The target was electron transfer flavoprotein subunit beta.

Target sequence: MSEKFIVMTYRKNRGNLVPGEMRQASNPISAERIAGAMAPRFAGVAAYAVQVDEETGDMTEPRLLARHGEIADLLAA

Starting nanobody, numbered sequentially along the chain: EVQLVESGGGLVQAGESLRLSCAASGSTYEILSMGWYRQPPGKQREGVAAIVLDVLIVYAESVKGRFAISKANAKNTVYLQMNSLRPEDTAVYYCKVYTEEGTYWGQGTQVTVSS

Predicted structure:
């Protein structure tokens, strides 16, 4: 397991927020800066720290680093 | 129009395991996220686990370490392996799919865990 940093975009789809794109960043400061730079173009942008299983590539345990605009709770019903 | 078919529910005793599956069909749009939600008796529906953009996996705190979500990409099918089941896991379990066109819910499958 290793810690990585990602930026995820959110867009509206018929009134619902849905995830759009994901990018990796090299460090938490870069993730926050990228999220801020992308924010005007999307309904929302979030930067997260995640744990990566290097054998499977799965990312887990997202921790919010920065929030711009509208973002979704990833488990919201 | 997306069709979701859940299966694998049933009645088990505490400590046992079940594997749920949800097959998505009929979508002409890319599937962005698939997940499992549950509605316990007399309670509101709550999130259990999701795979977002095929790579980000999220679990509810109450199921971490016991449940595992996975996806078979060739079949647009998501699975929920539920181990060490407890009576409080008793619920109707629903599959939810996000696409570029909209979100879709399955009809649900009952899971009952007796003590």
């Amino acid at each position: 397991m290793s810690e990585k940093f990602i930026v995820m975009t959110y867009r509206k789809n018929r009134g619902n927020l849905v995830p759009g794109e994901m990018r990796q960043a090299s460090n938490p400061i870069s993730a926050e800066r990228i999220a801020g730079a992308m924010a005007p173009r999307f309904a929302g942008v979030a930067a997260y720290a995640v744990q990566v299983d290097e054998e499977t590539g799965d990312m887990t345990e997202p921790r919010l680093l920065a929030r711009h605009g509208e973002i979704a709770d990833l488990l919201a019903a | 129009e997306v069709q979701l078919v859940e299966s694998g529910g049933g009645l088990v005793q505490a400590g046992e395991s079940l594997r749920l599956s949800c097959a998505a069909s009929g979508s002409t749009y890319e599937i962005l996220s698939m997940g499992w939600y549950r509605q316990p008796p007399g309670k509101q529906r709550e999130g259990v686990a999701a795979i977002v953009l095929d790579v980000l996996i999220v679990y509810a705190e109450s199921v971490k370490g016991r449940f595992a979500i996975s996806k078979a990409n060739a079949k647009n099918t998501v699975y929920l392996q539920m181990n060490s089941l407890r009576p409080e896991d008793t619920a109707v379990y629903y599959c939810k799919v996000y696409t570029e066109e909209g979100t879709y819910w399955g009809q649900g499958t009952q899971v009952t865990v007796s003590s």

All structures and binding outcomes described here were computed, and none was measured in an experiment.

## Variant 1: I57P

The binder's I57, in CDR2, lay against target D58 and T60 and formed a backbone hydrogen bond with target M59. With I57P, predicted affinity was far lower than for the starting design, and no reliable binding arrangement emerged. Proline lacks an amide hydrogen and restricts the backbone, so it probably disrupted pairing with this target strand.

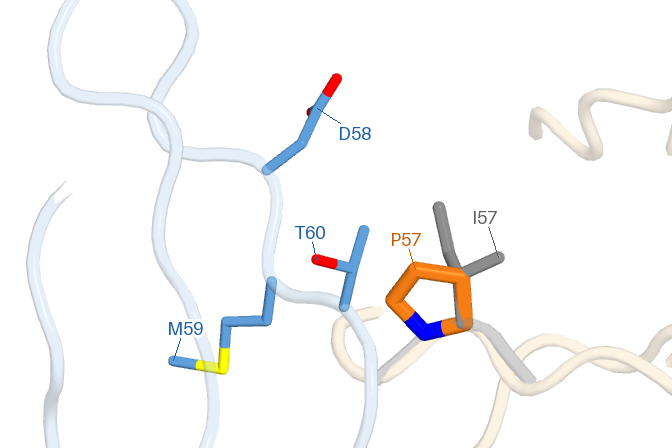
I57P beside target D58, M59 and T60, with the old side chain gray, the new one orange and target residues blue. In every panel, a dashed line is a polar contact in that particular model; the text counts only contacts that most of the models share.

## Variant 2: Y98S

In CDR3, the binder's Y98 rested on target V18. Replacing it with serine improved the modelled interface, and Y98S became the running best. Serine made no consistent contact, while binder L56 picked up target L74. The aromatic ring may have been too bulky for this site, costing more than its contact returned.

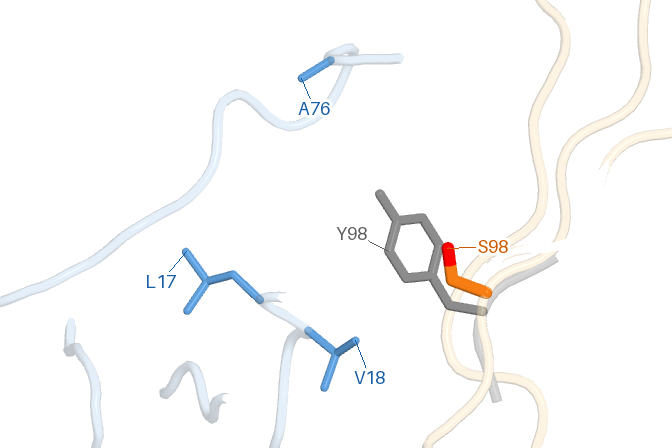
Y98S with target L17, V18 and A76.

## Variant 3: L53Y+L56I+V58T+T103Y

In CDR2, L53 touched target M8, P19 and E21, L56 touched target M59, P62 and L74, and V58 touched target P62, L74 and L75. CDR3's T103 only grazed target N16. The modelled interface deteriorated sharply against the running best.

Both new tyrosines hydrogen-bonded to the target backbone, Y53 at G20 and E21 and Y103 at L17. However, binder position 53 lost target P19, I56 lost target P62 and L74, and binder V52 lost target M8. T58 kept valine's partners but brought a hydroxyl among them. The new hydrogen bonds may not have repaid the disturbed nonpolar packing, though no single replacement could be blamed.

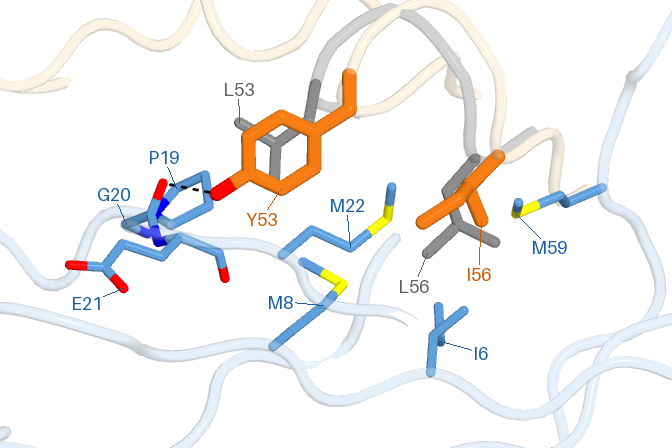
L53Y and L56I with target I6, M8, P19 to M22 and M59.

## Variant 4: T99Q

The binder's T99, in CDR3, only brushed target V18. Predicted affinity was essentially unchanged by T99Q, which was not kept. Glutamine stayed just as peripheral, and binder L56 lost target L74 at no evident cost.

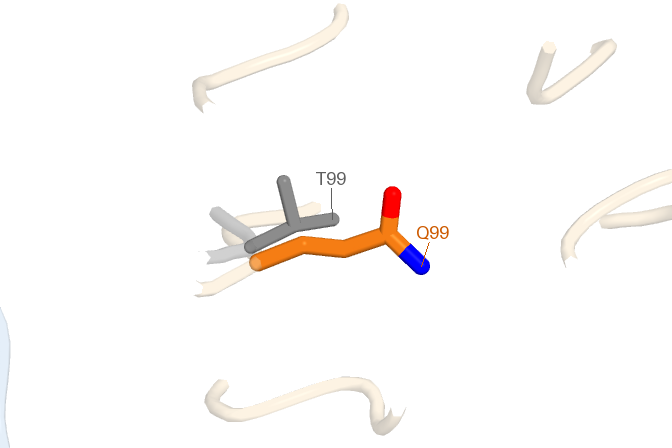
T99Q, with no target residue near enough to be drawn.

## Variant 5: L53I+L56Y+V58T+E100Q

The binder's L53, L56 and V58 covered a largely nonpolar surface including target M8, P19, M59 and L74. Its E100, in CDR3, formed a salt bridge with target R11 and a backbone hydrogen bond to target N13. Predicted affinity was much lower after these replacements, and the complex could not be modelled with confidence. Reshaping the CDR2 side chains while removing a charge may have disturbed too much at once.

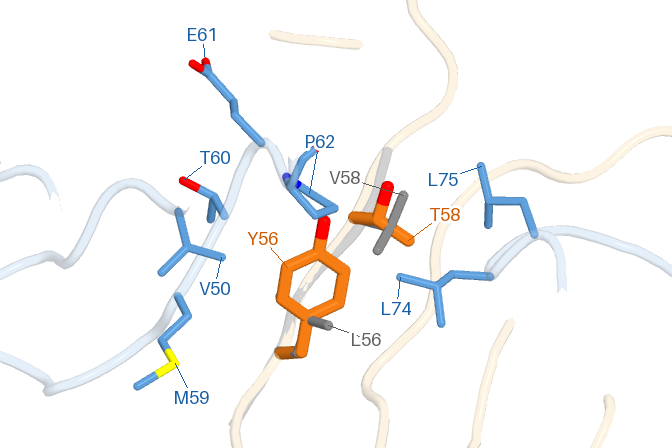
V58T and L56Y, laid onto the earlier design's pose, with target V50, M59 to P62, L74 and L75.

## Variant 6: L56I

On its own, L56I altered the binder leucine lying against target M59, P62 and L74. The modelled interface held about level, so the running best stood. Isoleucine retained only target M59, while binder V52 gained target L74 and binder L53 lost target E21. A similarly sized aliphatic residue seemed tolerable here, making it an unlikely sole cause of variant 3's decline.

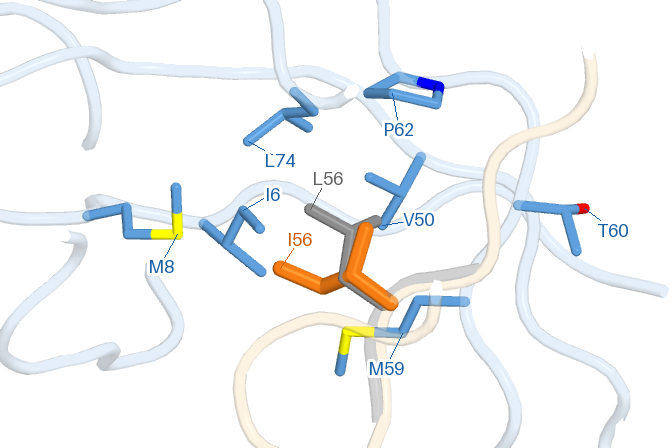
L56I among target I6, M8, V50, M59, T60, P62 and L74.

## Variant 7: G102S

The binder's G102, in CDR3, sat at the fringe of the interface near target N16. G102S left predicted affinity about where it was and was set aside. Serine made the same marginal contact, apparently finding no partner for its hydroxyl.

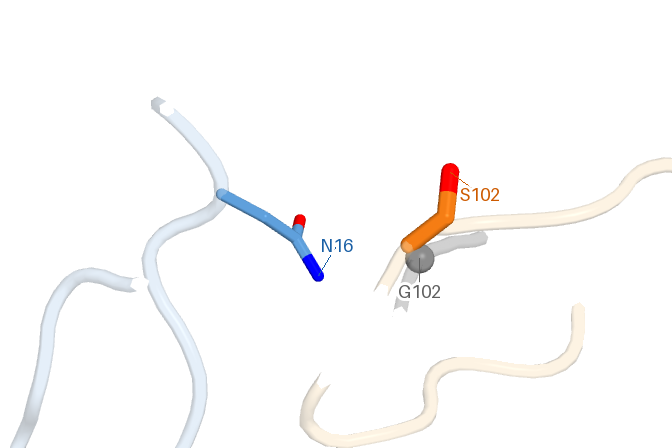
G102S near target N16.

## Variant 8: L53F

This replacement put phenylalanine in place of the binder leucine touching target M8, P19 and E21. Predicted affinity was lower than for the running best. The ring added target G20 and M22, but binder L32, V52 and L56 lost target V18, M8 and L74, respectively. The larger side chain probably made room for itself at its neighbours' expense.

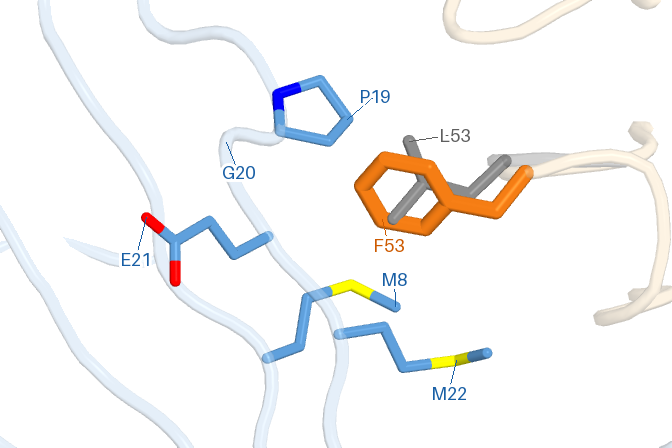
L53F against target M8 and P19 to M22.

## Variant 9: E101D

In the running best, CDR3's E101 made only glancing contact with target N13 and N16. Shortening it to aspartate made no appreciable difference to the modelled interface, and E101D was not adopted. The charge and the faint contacts remained, suggesting that side-chain length mattered little here.

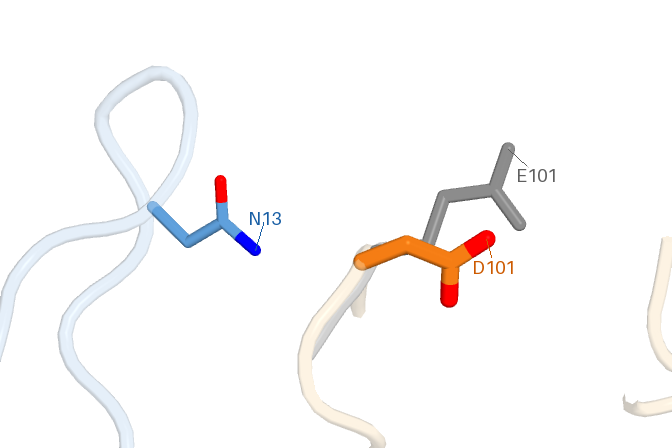
E101D near target N13.

## Variant 10: A50W+L56S+I57L+V58Y

The binder's A50 skimmed target L74 and L75, while its L56, I57 and V58 ran along target D58 to T60 and P62 and reached the same leucines. A steep deterioration of the modelled interface followed, leaving no trustworthy pose. Tryptophan and tyrosine may have crowded the target leucines while serine gave up nonpolar packing, but these effects were not separated.

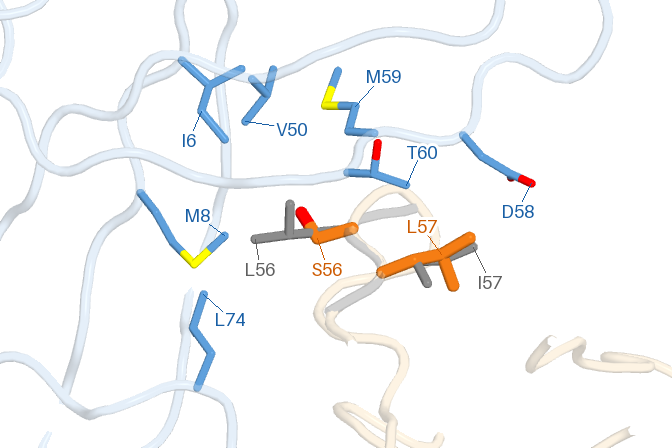
L56S and I57L, laid onto the earlier design's pose, with target I6, M8, V50, D58 to T60 and L74.

## Variant 11: I57L

Here I57L was made alone, at the binder residue that touched target D58 and T60 and paired with the backbone of target M59. Predicted affinity was higher, and I57L joined Y98S in the running best. Leucine kept all those interactions, and binder L56 lost target L74, so the contacts did not explain the gain. Leucine branches farther from the backbone and may simply have fitted more comfortably.

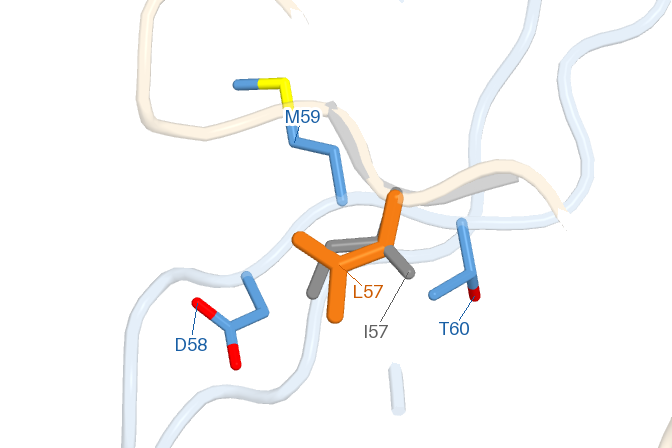
I57L alongside target D58, M59 and T60.

## Variant 12: L53F+L56W+L57I+E101P

The binder's L53 now spanned target M8 and P19 to M22, L56 touched target M59 and P62, and L57 lay along target D58 to T60. Its E101 was barely in reach of target N13 and R14. Predicted affinity fell far below that of the running best, with no dependable model of the complex. Phenylalanine at binder position 53 and isoleucine at 57 had each fared worse than leucine, and tryptophan's bulk or proline's rigidity may have compounded the loss.

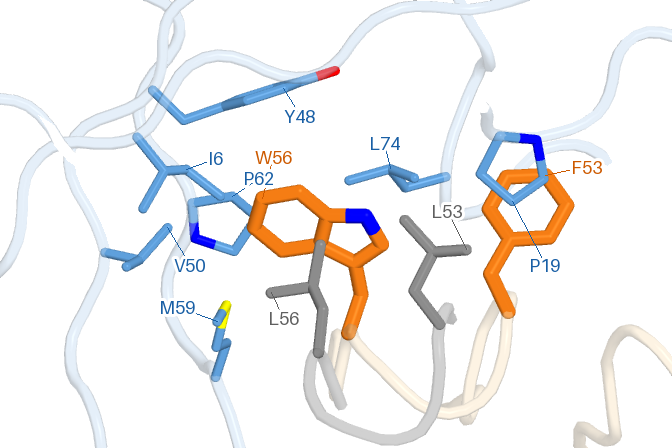
L56W and L53F with target I6, P19, Y48, V50, M59, P62 and L74.

## Variant 13: L32Y+L53I+Y59N+K96R

CDR1's L32 rested on target V18, and CDR2's L53 covered target M8 and P19 to M22. Binder Y59 grazed target L75, and K96 in CDR3 hydrogen-bonded to the backbone of target A76. Together, the replacements made the modelled interface deteriorate.

Y32 added a hydrogen bond to target R11 and packing on target P19, while N59 and R96 preserved their predecessors' contacts. I53 kept only target P19 and M22, a plausible but unisolated source of the loss.

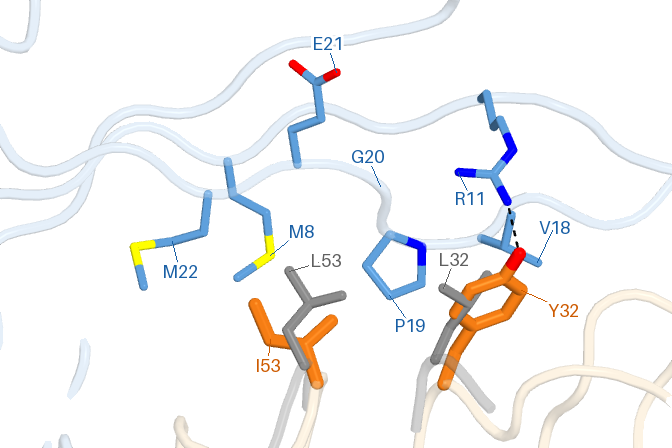
L53I and L32Y with target M8, R11 and V18 to M22.

## Variant 14: L53G+V55T+L56F+L57F

All these replacements fell in CDR2. L53 covered target M8 and P19 to M22, V55 touched target M22 and M59, L56 touched target M59 and P62, and L57 touched target D58 and T60. The variant had lower predicted affinity than the running best.

T55 and F57 retained the backbone hydrogen bonds to target M59, and F56 reached widely, including to target I6, Y48 and V50. Yet G53 made no lasting contact, and the binder's framework contacts shifted around target L74 to A77. Extra aromatic packing apparently could not offset the missing leucine at binder position 53, or itself displaced the binder.

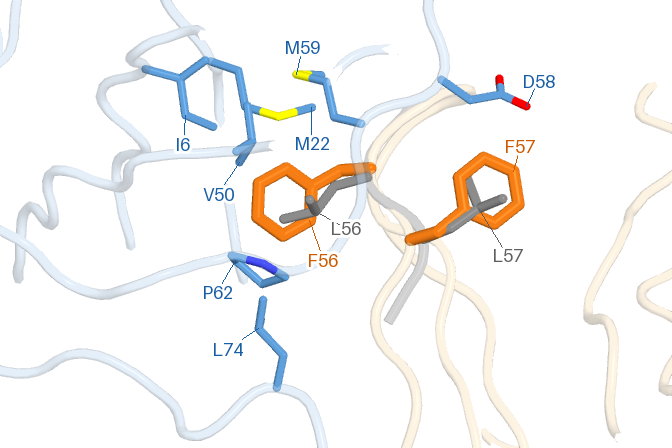
L56F and L57F with target I6, M22, V50, D58, M59, P62 and L74.

## Variant 15: S33L+V55T+S98I+E100D

Neither S33 in CDR1 nor S98 in CDR3 touched the target consistently. Binder V55 lay on target M22 and paired with target M59, while binder E100 engaged target R11 and N13. The modelled interface improved, and the whole set was carried into the running best.

I98 restored packing on target V18 without an aromatic ring, and L33 just reached target L74. T55 kept target M22 and its backbone pairing, while D100 kept the bond to target N13 but lost the salt bridge. Binder R45 and V52 gained target A77 and L74, respectively, and binder Y37 lost target A76. Better nonpolar packing was a likely reason, although no replacement could be credited individually.

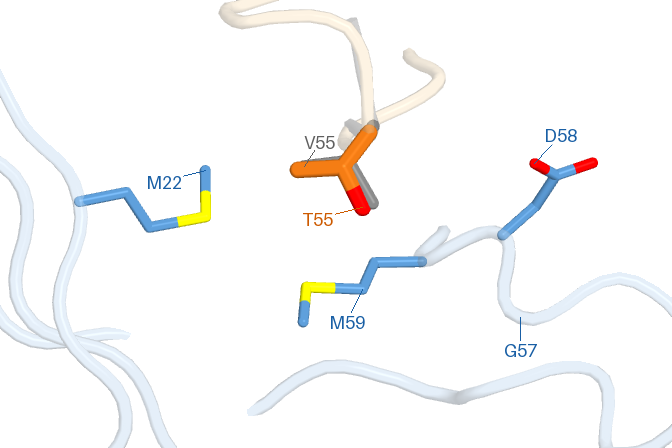
V55T with target M22, G57, D58 and M59.

## Variant 16: L32E+L53S+Y59D+I98G

The binder's L32 and I98 both pressed on target V18, its L53 covered target M8 and P19 to M22, and its Y59 brushed target L75. With these side chains replaced, predicted affinity was far lower. E32 and S53 barely reached the target, G98 made no stable contact, and D59 sat near the like charge of target E61. Lost hydrophobic packing and charge repulsion probably both contributed.

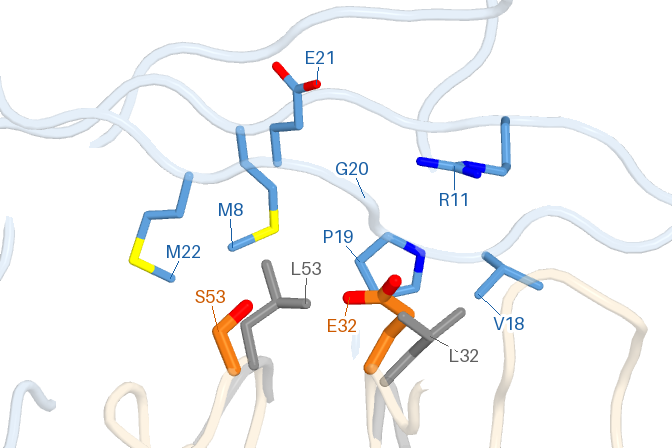
L53S and L32E with target M8, R11 and V18 to M22.

## Variant 17: I98F

I98F exchanged the binder isoleucine on target V18 for an aromatic residue. The modelled interface deteriorated relative to the running best. Phenylalanine still touched target V18, but binder L53 lost target G20. As with the original tyrosine, a ring seemed too large for this position.

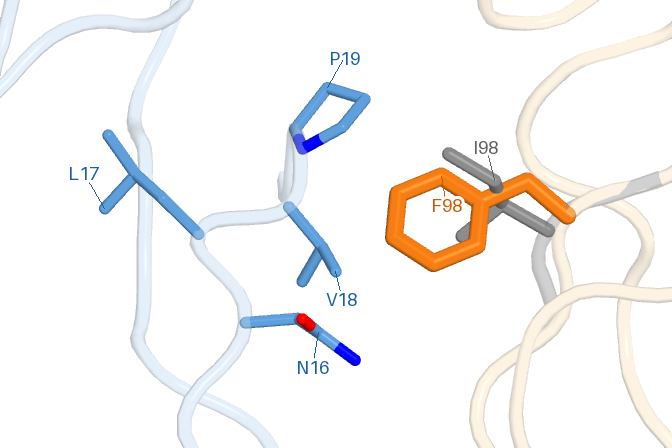
I98F beside target N16 to P19.

## Variant 18: L57F

The binder's L57 lay against target D58 and T60 while pairing with target M59. Predicted affinity barely moved with L57F, and leucine was retained. Phenylalanine lost target T60 but kept target D58 and the backbone bond, suggesting room for bulk here provided the pairing survived.

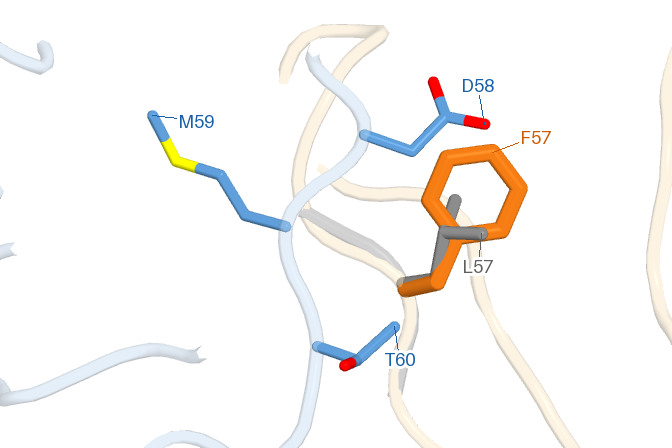
L57F alongside target D58, M59 and T60.

## Variant 19: L32Y+L56Y+L57I+I98V

Binder L32 and I98 shared target V18, L56 touched target M59 and P62, and L57 ran along target D58 to T60. The modelled interface deteriorated severely against the running best.

Y32 left target V18 to hydrogen-bond with target R11. Y56 gave up target M59 and reached target I6, M8, V50 and L74, while binder L53 lost target M8. I57 and V98 kept their predecessors' contacts. The tyrosines may have upset the surrounding packing, and L57I undid an earlier gain, but the individual costs were unknown.

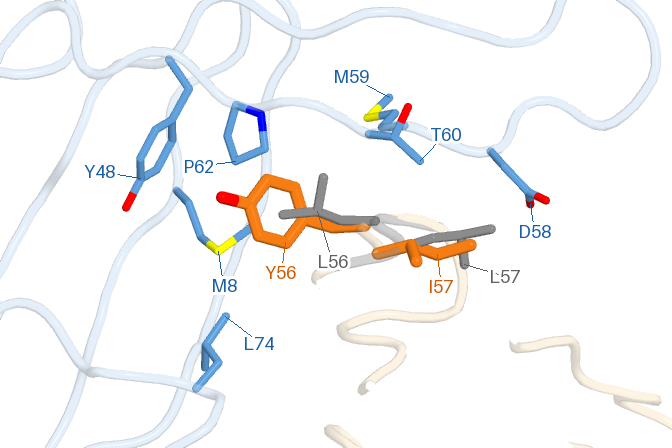
L56Y and L57I with target M8, Y48, D58 to T60, P62 and L74.

## The overall best design

Variant 15 was the overall best, differing from the start by S33L+V55T+I57L+Y98I+E100D. Its predicted affinity was far higher than the starting design's, and its interface was modelled with confidence.

Final sequence: EVQLVESGGGLVQAGESLRLSCAASGSTYEILLMGWYRQPPGKQREGVAAIVLDTLLVYAESVKGRFAISKANAKNTVYLQMNSLRPEDTAVYYCKVITDEGTYWGQGTQVTVSS

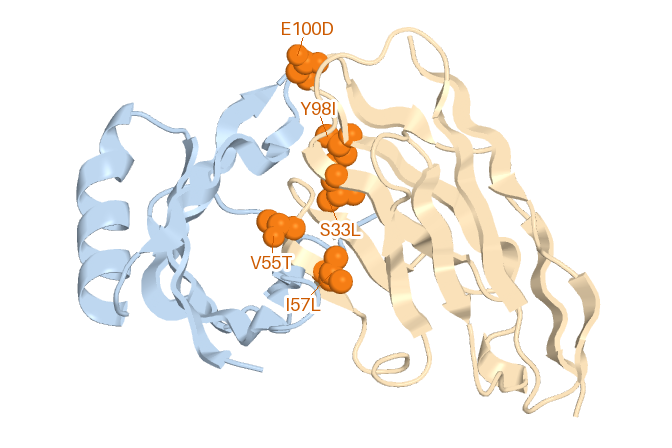
The whole final complex, with the target pale blue, the binder pale orange and side chains that differ from the start as orange spheres.

## What the predictions favored

The predictions favored a CDR2 that paired with the backbone of target M59 through binder positions 55 and 57. Valine or threonine served at 55, and leucine or phenylalanine at 57. Around this pairing they favored moderate aliphatic side chains: binder V52 and L53 over target M8 and P19, leucine or isoleucine at binder 56 against target M59, and binder V58 on target L74 and L75. Every variant that replaced binder L53 or V58 lost ground, though only L53F was tried alone.

Target V18 was best covered by binder L32 and I98, while the backbones of binder D100 and E101 bonded to target N13 and R14. Binder Y37, R45, K96 and W105 held the target's tail from L75 to A77. Conservative replacements at binder 99, 101 and 102 had little effect, and the best design needed no salt bridge to target R11.

The predictions argued against proline at binder 57 and aromatic rings at 53 or 98. With less certainty, because these came only in combinations, they also disfavored aromatics at binder 32 or 56, small or polar residues at 53, and an acidic residue at binder 59 near target E61. Additional contacts often accompanied lower predicted affinity when the existing nonpolar packing was disturbed.